# Mutations in a minibinder against E. coli YecM

The target was the Escherichia coli protein YecM.

Target sequence: MANWQSIDELQDIASDLPRFIHALDELSRRLGLNITPLTADHISLRCHQNATAERWRRGFEQCGELLSENMINGRPICLFKLHEPVQVAHWQFSIVELPWPGEKRYPHEGWEHIEIVLPGDPETLNARALALLSDEGLSLPGISVKTSSPKGEHERLPNPTLAVTDGKTTIKFHPWSIEEIVASEQSA

Starting binder: NYTPDFDPEAIELLRQFYEAAKEVYAREGGGKEVDEMIVKLQKFINAVHDAETPEEVEAAWQAAKDGVPPEVAAVAERYAEFYKRWLRAQ

Folding the sequences together gives this model.
Amino acid sequence: MANWQSIDELQDIASDLPRFIHALDELSRRLGLNITPLTADHISLRCHQNATAERWRRGFEQCGELLSENMINGRPICLFKLHEPVQVAHWQFSIVELPWPGEKRYPHEGWEHIEIVLPGDPETLNARALALLSDEGLSLPGISVKTSSPKGEHERLPNPTLAVTDGKTTIKFHPWSIEEIVASEQSA
Amino acid sequence: NYTPDFDPEAIELLRQFYEAAKEVYAREGGGKEVDEMIVKLQKFINAVHDAETPEEVEAAWQAAKDGVPPEVAAVAERYAEFYKRWLRAQ
Repeated sequence: MANWQSIDELQDIASDLPRFIHALDELSRRLGLNITPLTADHISLRCHQNATAERWRRGFEQCGELLSENMINGRPICLFKLHEPVQVAHWQFSIVELPWPGEKRYPHEGWEHIEIVLPGDPETLNARALALLSDEGLSLPGISVKTSSPKGEHERLPNPTLAVTDGKTTIKFHPWSIEEIVASEQSA
Repeated sequence: NYTPDFDPEAIELLRQFYEAAKEVYAREGGGKEVDEMIVKLQKFINAVHDAETPEEVEAAWQAAKDGVPPEVAAVAERYAEFYKRWLRAQ
């Protein structure tokens, strides 16, 4: 099976990866976040056109397997498990999240966020995540925090999320790995 | 256009805001009400940043303040007052 970086349909995101790695390092540093001991379970893309999402899907199908496809607000979000991972710093991401574009326009088309797993009581997730971020970093212009506590028809586990972003790059925290969430949604 | 978002006073007030919010989390341990506080206050901050009049700043605070712990509310009130003063000076 070919490495994802050799797939013609994926060349734009292959060339985008160094930018994302640098942006992630910059964001982490500004937030006082030490990522070295942390576990991250997946990486996510943003695109501006359905045709781009469809092309990337065709690419990922050549180097991985579709784990799930969910409709969120009338658009697909796909998860792919790659045969060869995306390497980011010390992390190897085997799981890529591909959402089709929605109403929100992101400033950059390409890699946009990672998701870090903070195992433990979901009720304390947001407190535990916020504690990892310096007050000085959180107060910087352009930095924002969002919390969510998704409740949907297919929700099996409480999965609160804290996201911190500088507008172009986002770090998200959640208590369960994406694989655990997918498995829980399928086991009923 | 100039914005007070980069003013050292605004930045310090946001720092104190997150410090106070973390103290609430440490005391309460987490939960829906504490998480809702964060959501309400981020909406307040966004509304203040978009406000064009002091009255809009005050309305944003009035909309957000119910259920906010006193230590966080005190900082949020100073943040609103800072933006109202800045808007009046324009």

All structures and binding effects described here were computed, and only experiments could confirm them.

## Y25L and G30P

With Y25L and G30P, the binder was predicted to hold the target less firmly. Y25, on binder helix 1, had lain against target N126, A127 and L130, whereas the shorter leucine reached only A127. In the following loop, G30 had grazed target E123, and proline rested on T124 instead. The binder shifted, and its I11 lost target S139 and P141. The starting sequence remained the working design.

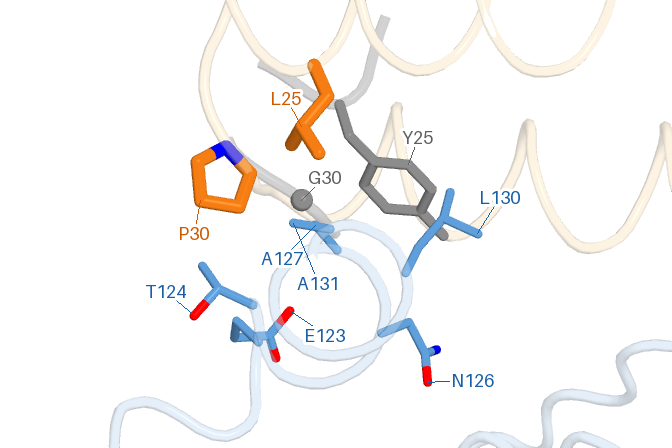
Y25L and G30P near target E123, T124, N126, A127 and L130, with old side chains gray, new ones orange and target residues blue. Here and below, any dashes link polar atoms that lie close in one sampled model; a bond that most other predictions lack is treated as absent in the text.

## R15N

Swapping in R15N left predicted binding about the same. The arginine, on helix 1, had rested against the acidic target residues D135 and E136. With asparagine, the binder docked differently and hydrogen-bonded to target R105, so the tie compared two distinct arrangements. The mutation was not kept.

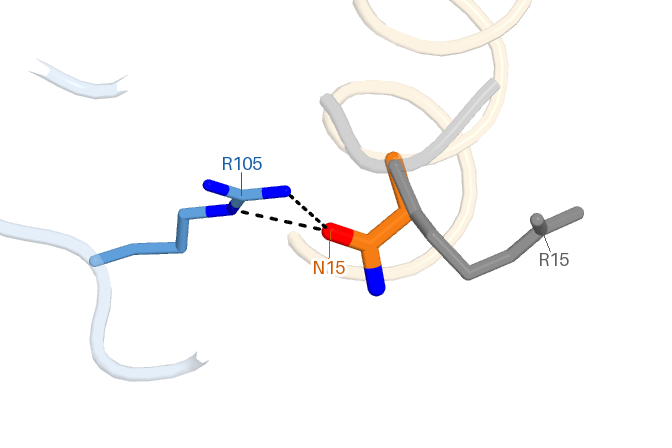
R15N beside target R105, with the old binder superimposed on the new pose.

## Y25L alone

Versus the working design, the Y25L variant was probably a much weaker binder. Leucine again kept target A127 but gave up N126 and L130. Binder Y18 and I38 also came away from target strand residues V145 and T147, suggesting that the broad ring helped seat this version of the interface. Tyrosine stayed.

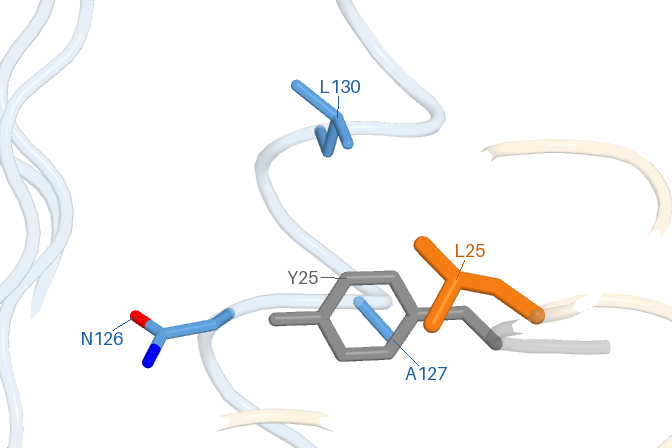
Y25L with target N126, A127 and L130.

## D35H

The D35H variant probably bound the target far worse. The aspartate, on binder helix 2, had hydrogen-bonded to target N126, plausibly a good match between a compact acceptor and an amide. The histidine variant could not be placed reliably, leaving no new contacts to interpret, and it was dropped.

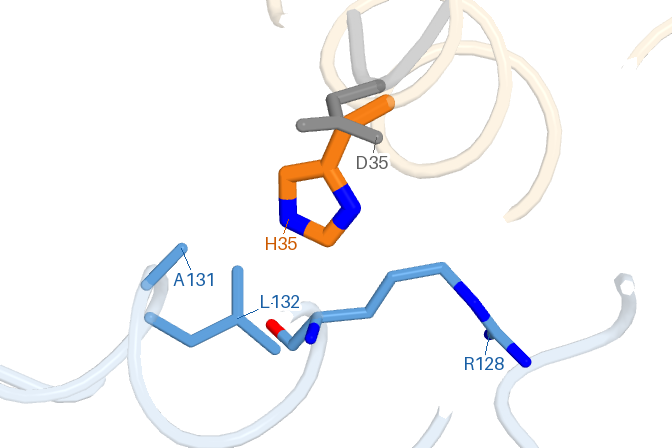
D35H with target R128, A131 and L132, the old binder overlaid on the new pose.

## R15K, Y18K and D35L

Upon mutation to R15K, Y18K and D35L, the complex was predicted to form far less readily. Lysine preserved the charge at binder position 15, but at 18 it replaced a ring that had covered hydrophobic target L138 and V145. Leucine could not reproduce the side-chain hydrogen bond to target N126. Either loss could have mattered, but no dependable docking emerged, and none of the three was retained.

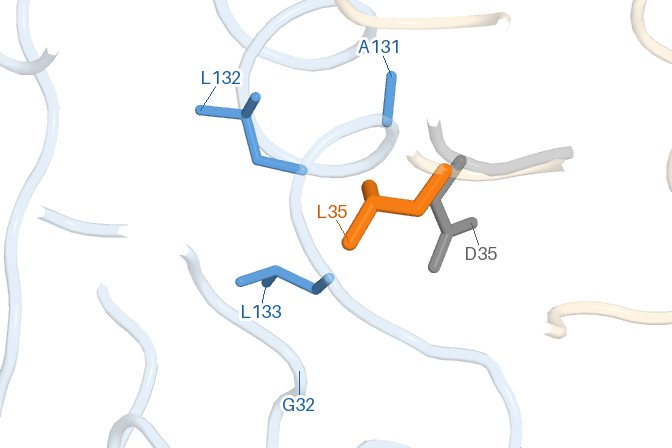
D35L with target G32, A131, L132 and L133, the old binder overlaid on the new pose.

## F6E and Y83W

Versus the working design, F6E with Y83W was predicted to bind far better. Glutamate, in the binder's N-terminal loop, leaned on target P141 as phenylalanine had. Position 83, on helix 4, made no consistent target contact before or after. The binder shifted, bringing its K32 and D35 against target E123 and its Y18 against target D135. Meanwhile, binder Y18 lost target V145, Y25 lost target N126, and G31 lost its backbone hydrogen bond to target E123.

The contacts at the mutated sites did not explain the gain, and neither mutation could be credited alone. Both entered the working design.

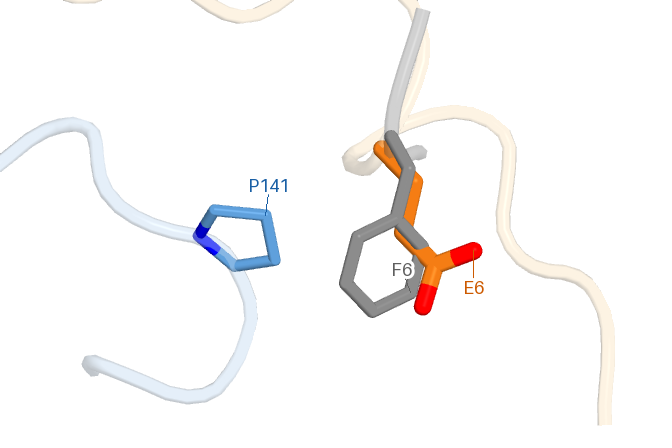
F6E beside target P141.

## E6I and V39N

With E6I and V39N, the modelled binder held the target much less firmly. Isoleucine still met target P141. On helix 2, V39 had sat against target T147, and asparagine now hydrogen-bonded to T147 and S149 and touched S148. Those bonds may not have repaid the cost of stripping water from an amide, or losing the glutamate may have hurt. The pair was discarded.

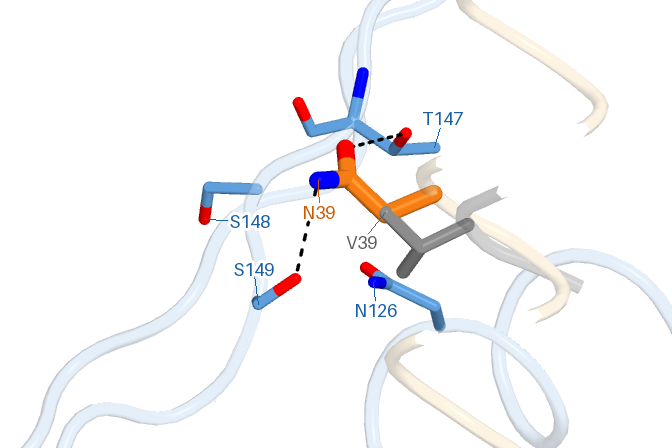
V39N among target N126, T147, S148 and S149.

## E6L and D35Y

Swapping in E6L and D35Y gave a weaker predicted binder. Leucine maintained the contact with target P141. Binder D35 had been hydrogen-bonding to target N126 and to the backbone of N126 and A127, near the start of a helix, where a carboxylate is often favorable. Tyrosine reached further, to target P150 and P160, and bonded to T147 and S148, but gave up those helix backbone bonds. The wider footprint brought no net benefit in this pairing, and the working design stood.

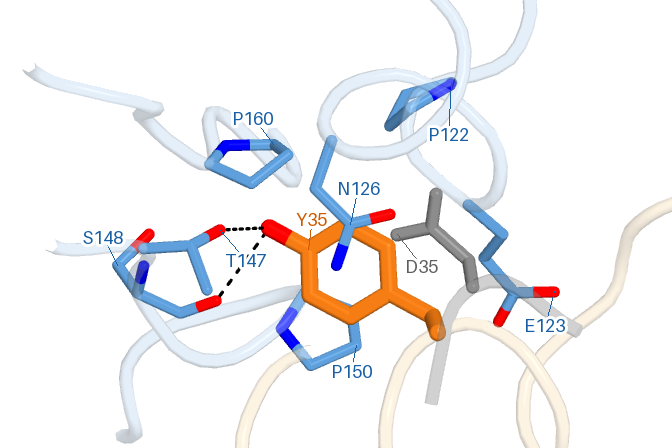
D35Y with target E123, N126, T147, S148, P150 and P160.

## E6W, I11Y and R15Y

Versus the working design, the variant carrying E6W, I11Y and R15Y was probably a far weaker binder. The original residues had together covered target D135, E136, S139 and P141. With three aromatics, the binder settled elsewhere: W6 and Y11 hydrogen-bonded to the backbone of target R105 and E103, respectively, while Y15 found no stable partner. The rings may have been too bulky for the original site, and none was adopted.

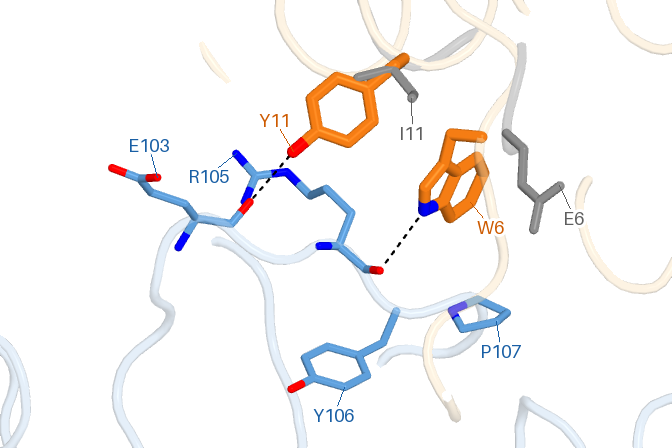
E6W and I11Y near target E103, R105, Y106 and P107, with the old binder superimposed on the new pose.

## R15S and Q42N

The variant with R15S and Q42N probably bound about as well as the working design, but in another orientation. Position 15 left target D135 and E136, and serine only brushed target R105. On helix 2, position 42 exchanged its contact with target V145 for hydrogen bonds to Q49, T52 and E109. Neither mutation was carried forward.

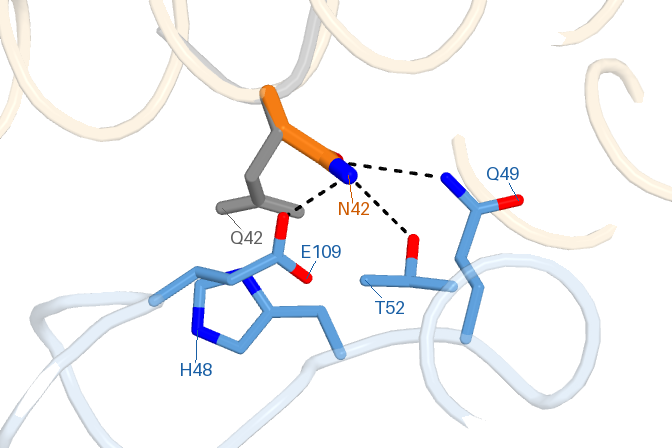
Q42N near target H48, Q49, T52 and E109, the old binder overlaid on the new pose.

## R15T

Upon mutation to R15T, the complex was expected to form about as readily. Like asparagine, threonine traded target D135 and E136 for a hydrogen bond to target R105 in a different docking. The long, positive arginine therefore seemed to help specify the site more than the predicted strength, and it stayed.

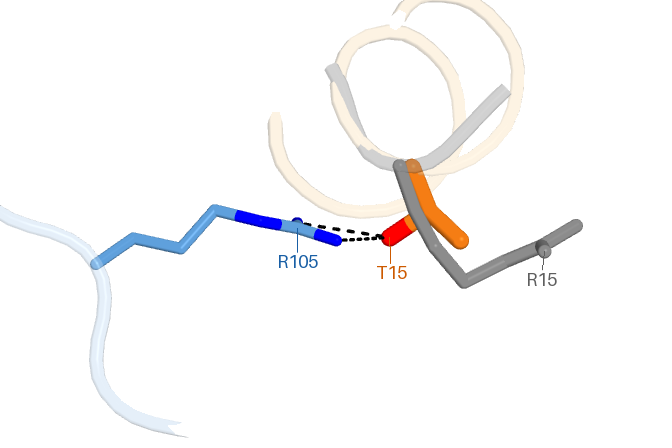
R15T beside target R105, with the old binder superimposed on the new pose.

## D5R

Versus the working design, D5R was computed to bind better. The aspartate, in the N-terminal loop, had only skimmed target P141 and G142. Arginine lay against P141 and hydrogen-bonded to the backbone of target S139, L140 and I143. Its reach and ability to donate to several carbonyls likely explained the gain. D5R joined the working design.

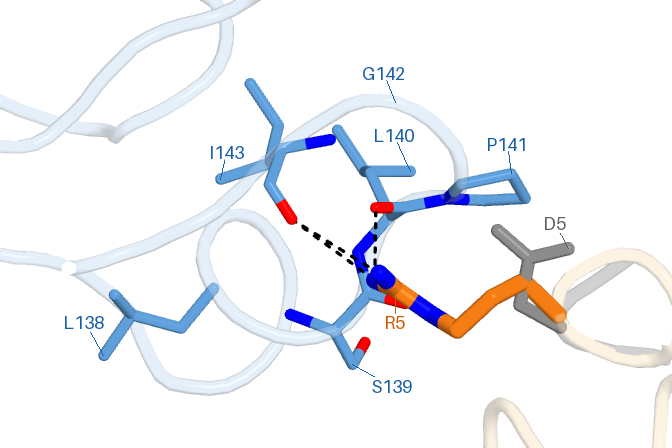
D5R beside target residues L138 through I143.

## Y25L, G31T and Q42I

With Y25L, G31T and Q42I, the binder was predicted to hold the target about as firmly. Threonine, like glycine, hardly reached target E123 and T124, and isoleucine took over glutamine's contacts with target V145 and T147. Binder Y25 by now touched only target A127, which leucine also reached. That might explain why Y25L was tolerated here, although its companions could have offset a loss. The working design was unchanged.

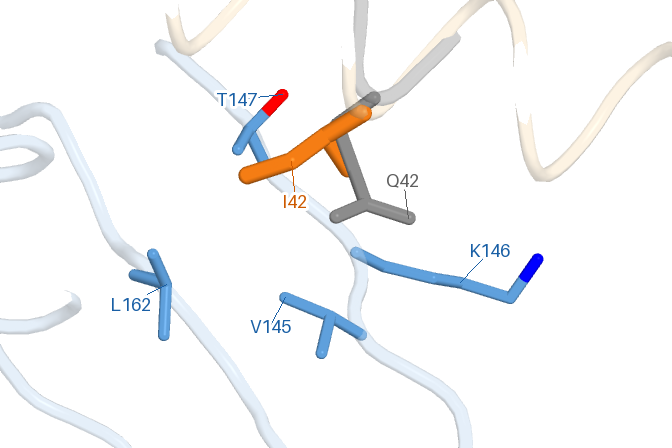
Q42I with target V145, K146, T147 and L162.

## F17A, G30P and Q42I

Swapping in F17A, G30P and Q42I gave a slightly stronger predicted binder. Position 17, on helix 1, had no lasting target contact with either side chain. Proline added a contact with target T124 and may have stiffened the binder loop, while isoleucine again lay on target V145 and T147. Binder Y25 gained target A131 and I38 gained target L130, though V39 lost target T147. The small gain could not be assigned to one mutation, and all three were kept.

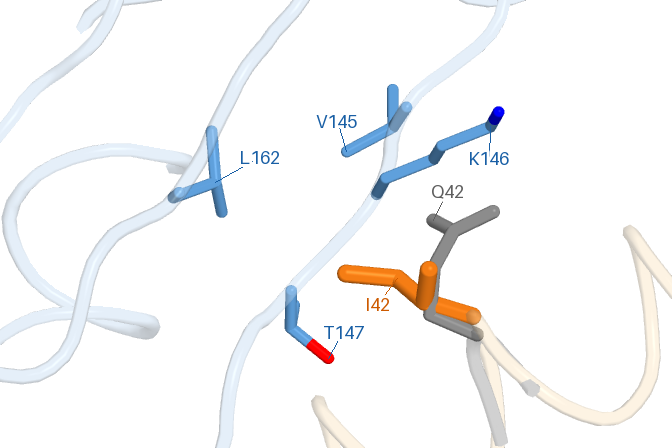
Q42I alongside target V145, K146, T147 and L162.

## The final design and what the predictions favor

The best design combined D5R, F6E, F17A, G30P, Q42I and Y83W. Its interface was modelled with confidence, and it was predicted to bind far better than the start.

Final sequence: NYTPREDPEAIELLRQAYEAAKEVYAREGPGKEVDEMIVKLIKFINAVHDAETPEEVEAAWQAAKDGVPPEVAAVAERYAEFWKRWLRAQ

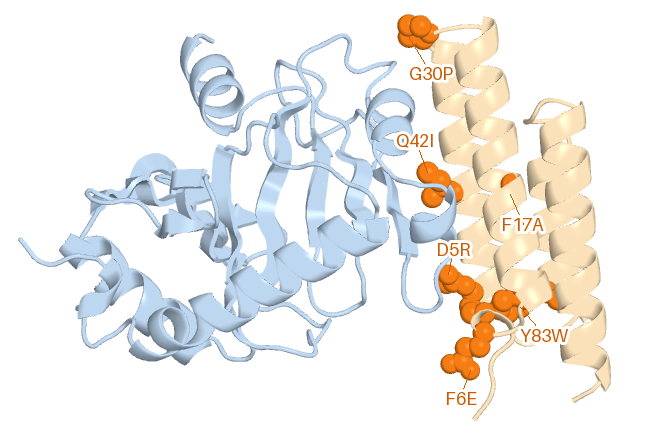
The final complex, with the target pale blue, the binder pale orange and side chains that differ from the start as orange spheres.

The predictions favored polar side chains that engaged the target's backbone: arginine at binder position 5 around target P141, and aspartate at 35 against target N126 and A127. Binder K22, never varied, also bonded to backbone and formed a salt bridge with target D135. Nonpolar contact came from binder Y18, Y25 and I38 around target A127, L130 and L138, with P30 and I42 accommodated nearby. Binder E6 and W83 were supported only as a pair.

The predictions argued against replacing binder D35, or shortening Y25 where its ring spanned several target residues. Small polar replacements for R15 changed the docking without improving predicted binding. Lysine at 18, asparagine at 39 and aromatics at 6, 11 and 15 together also looked best avoided, though each was tested only in combination.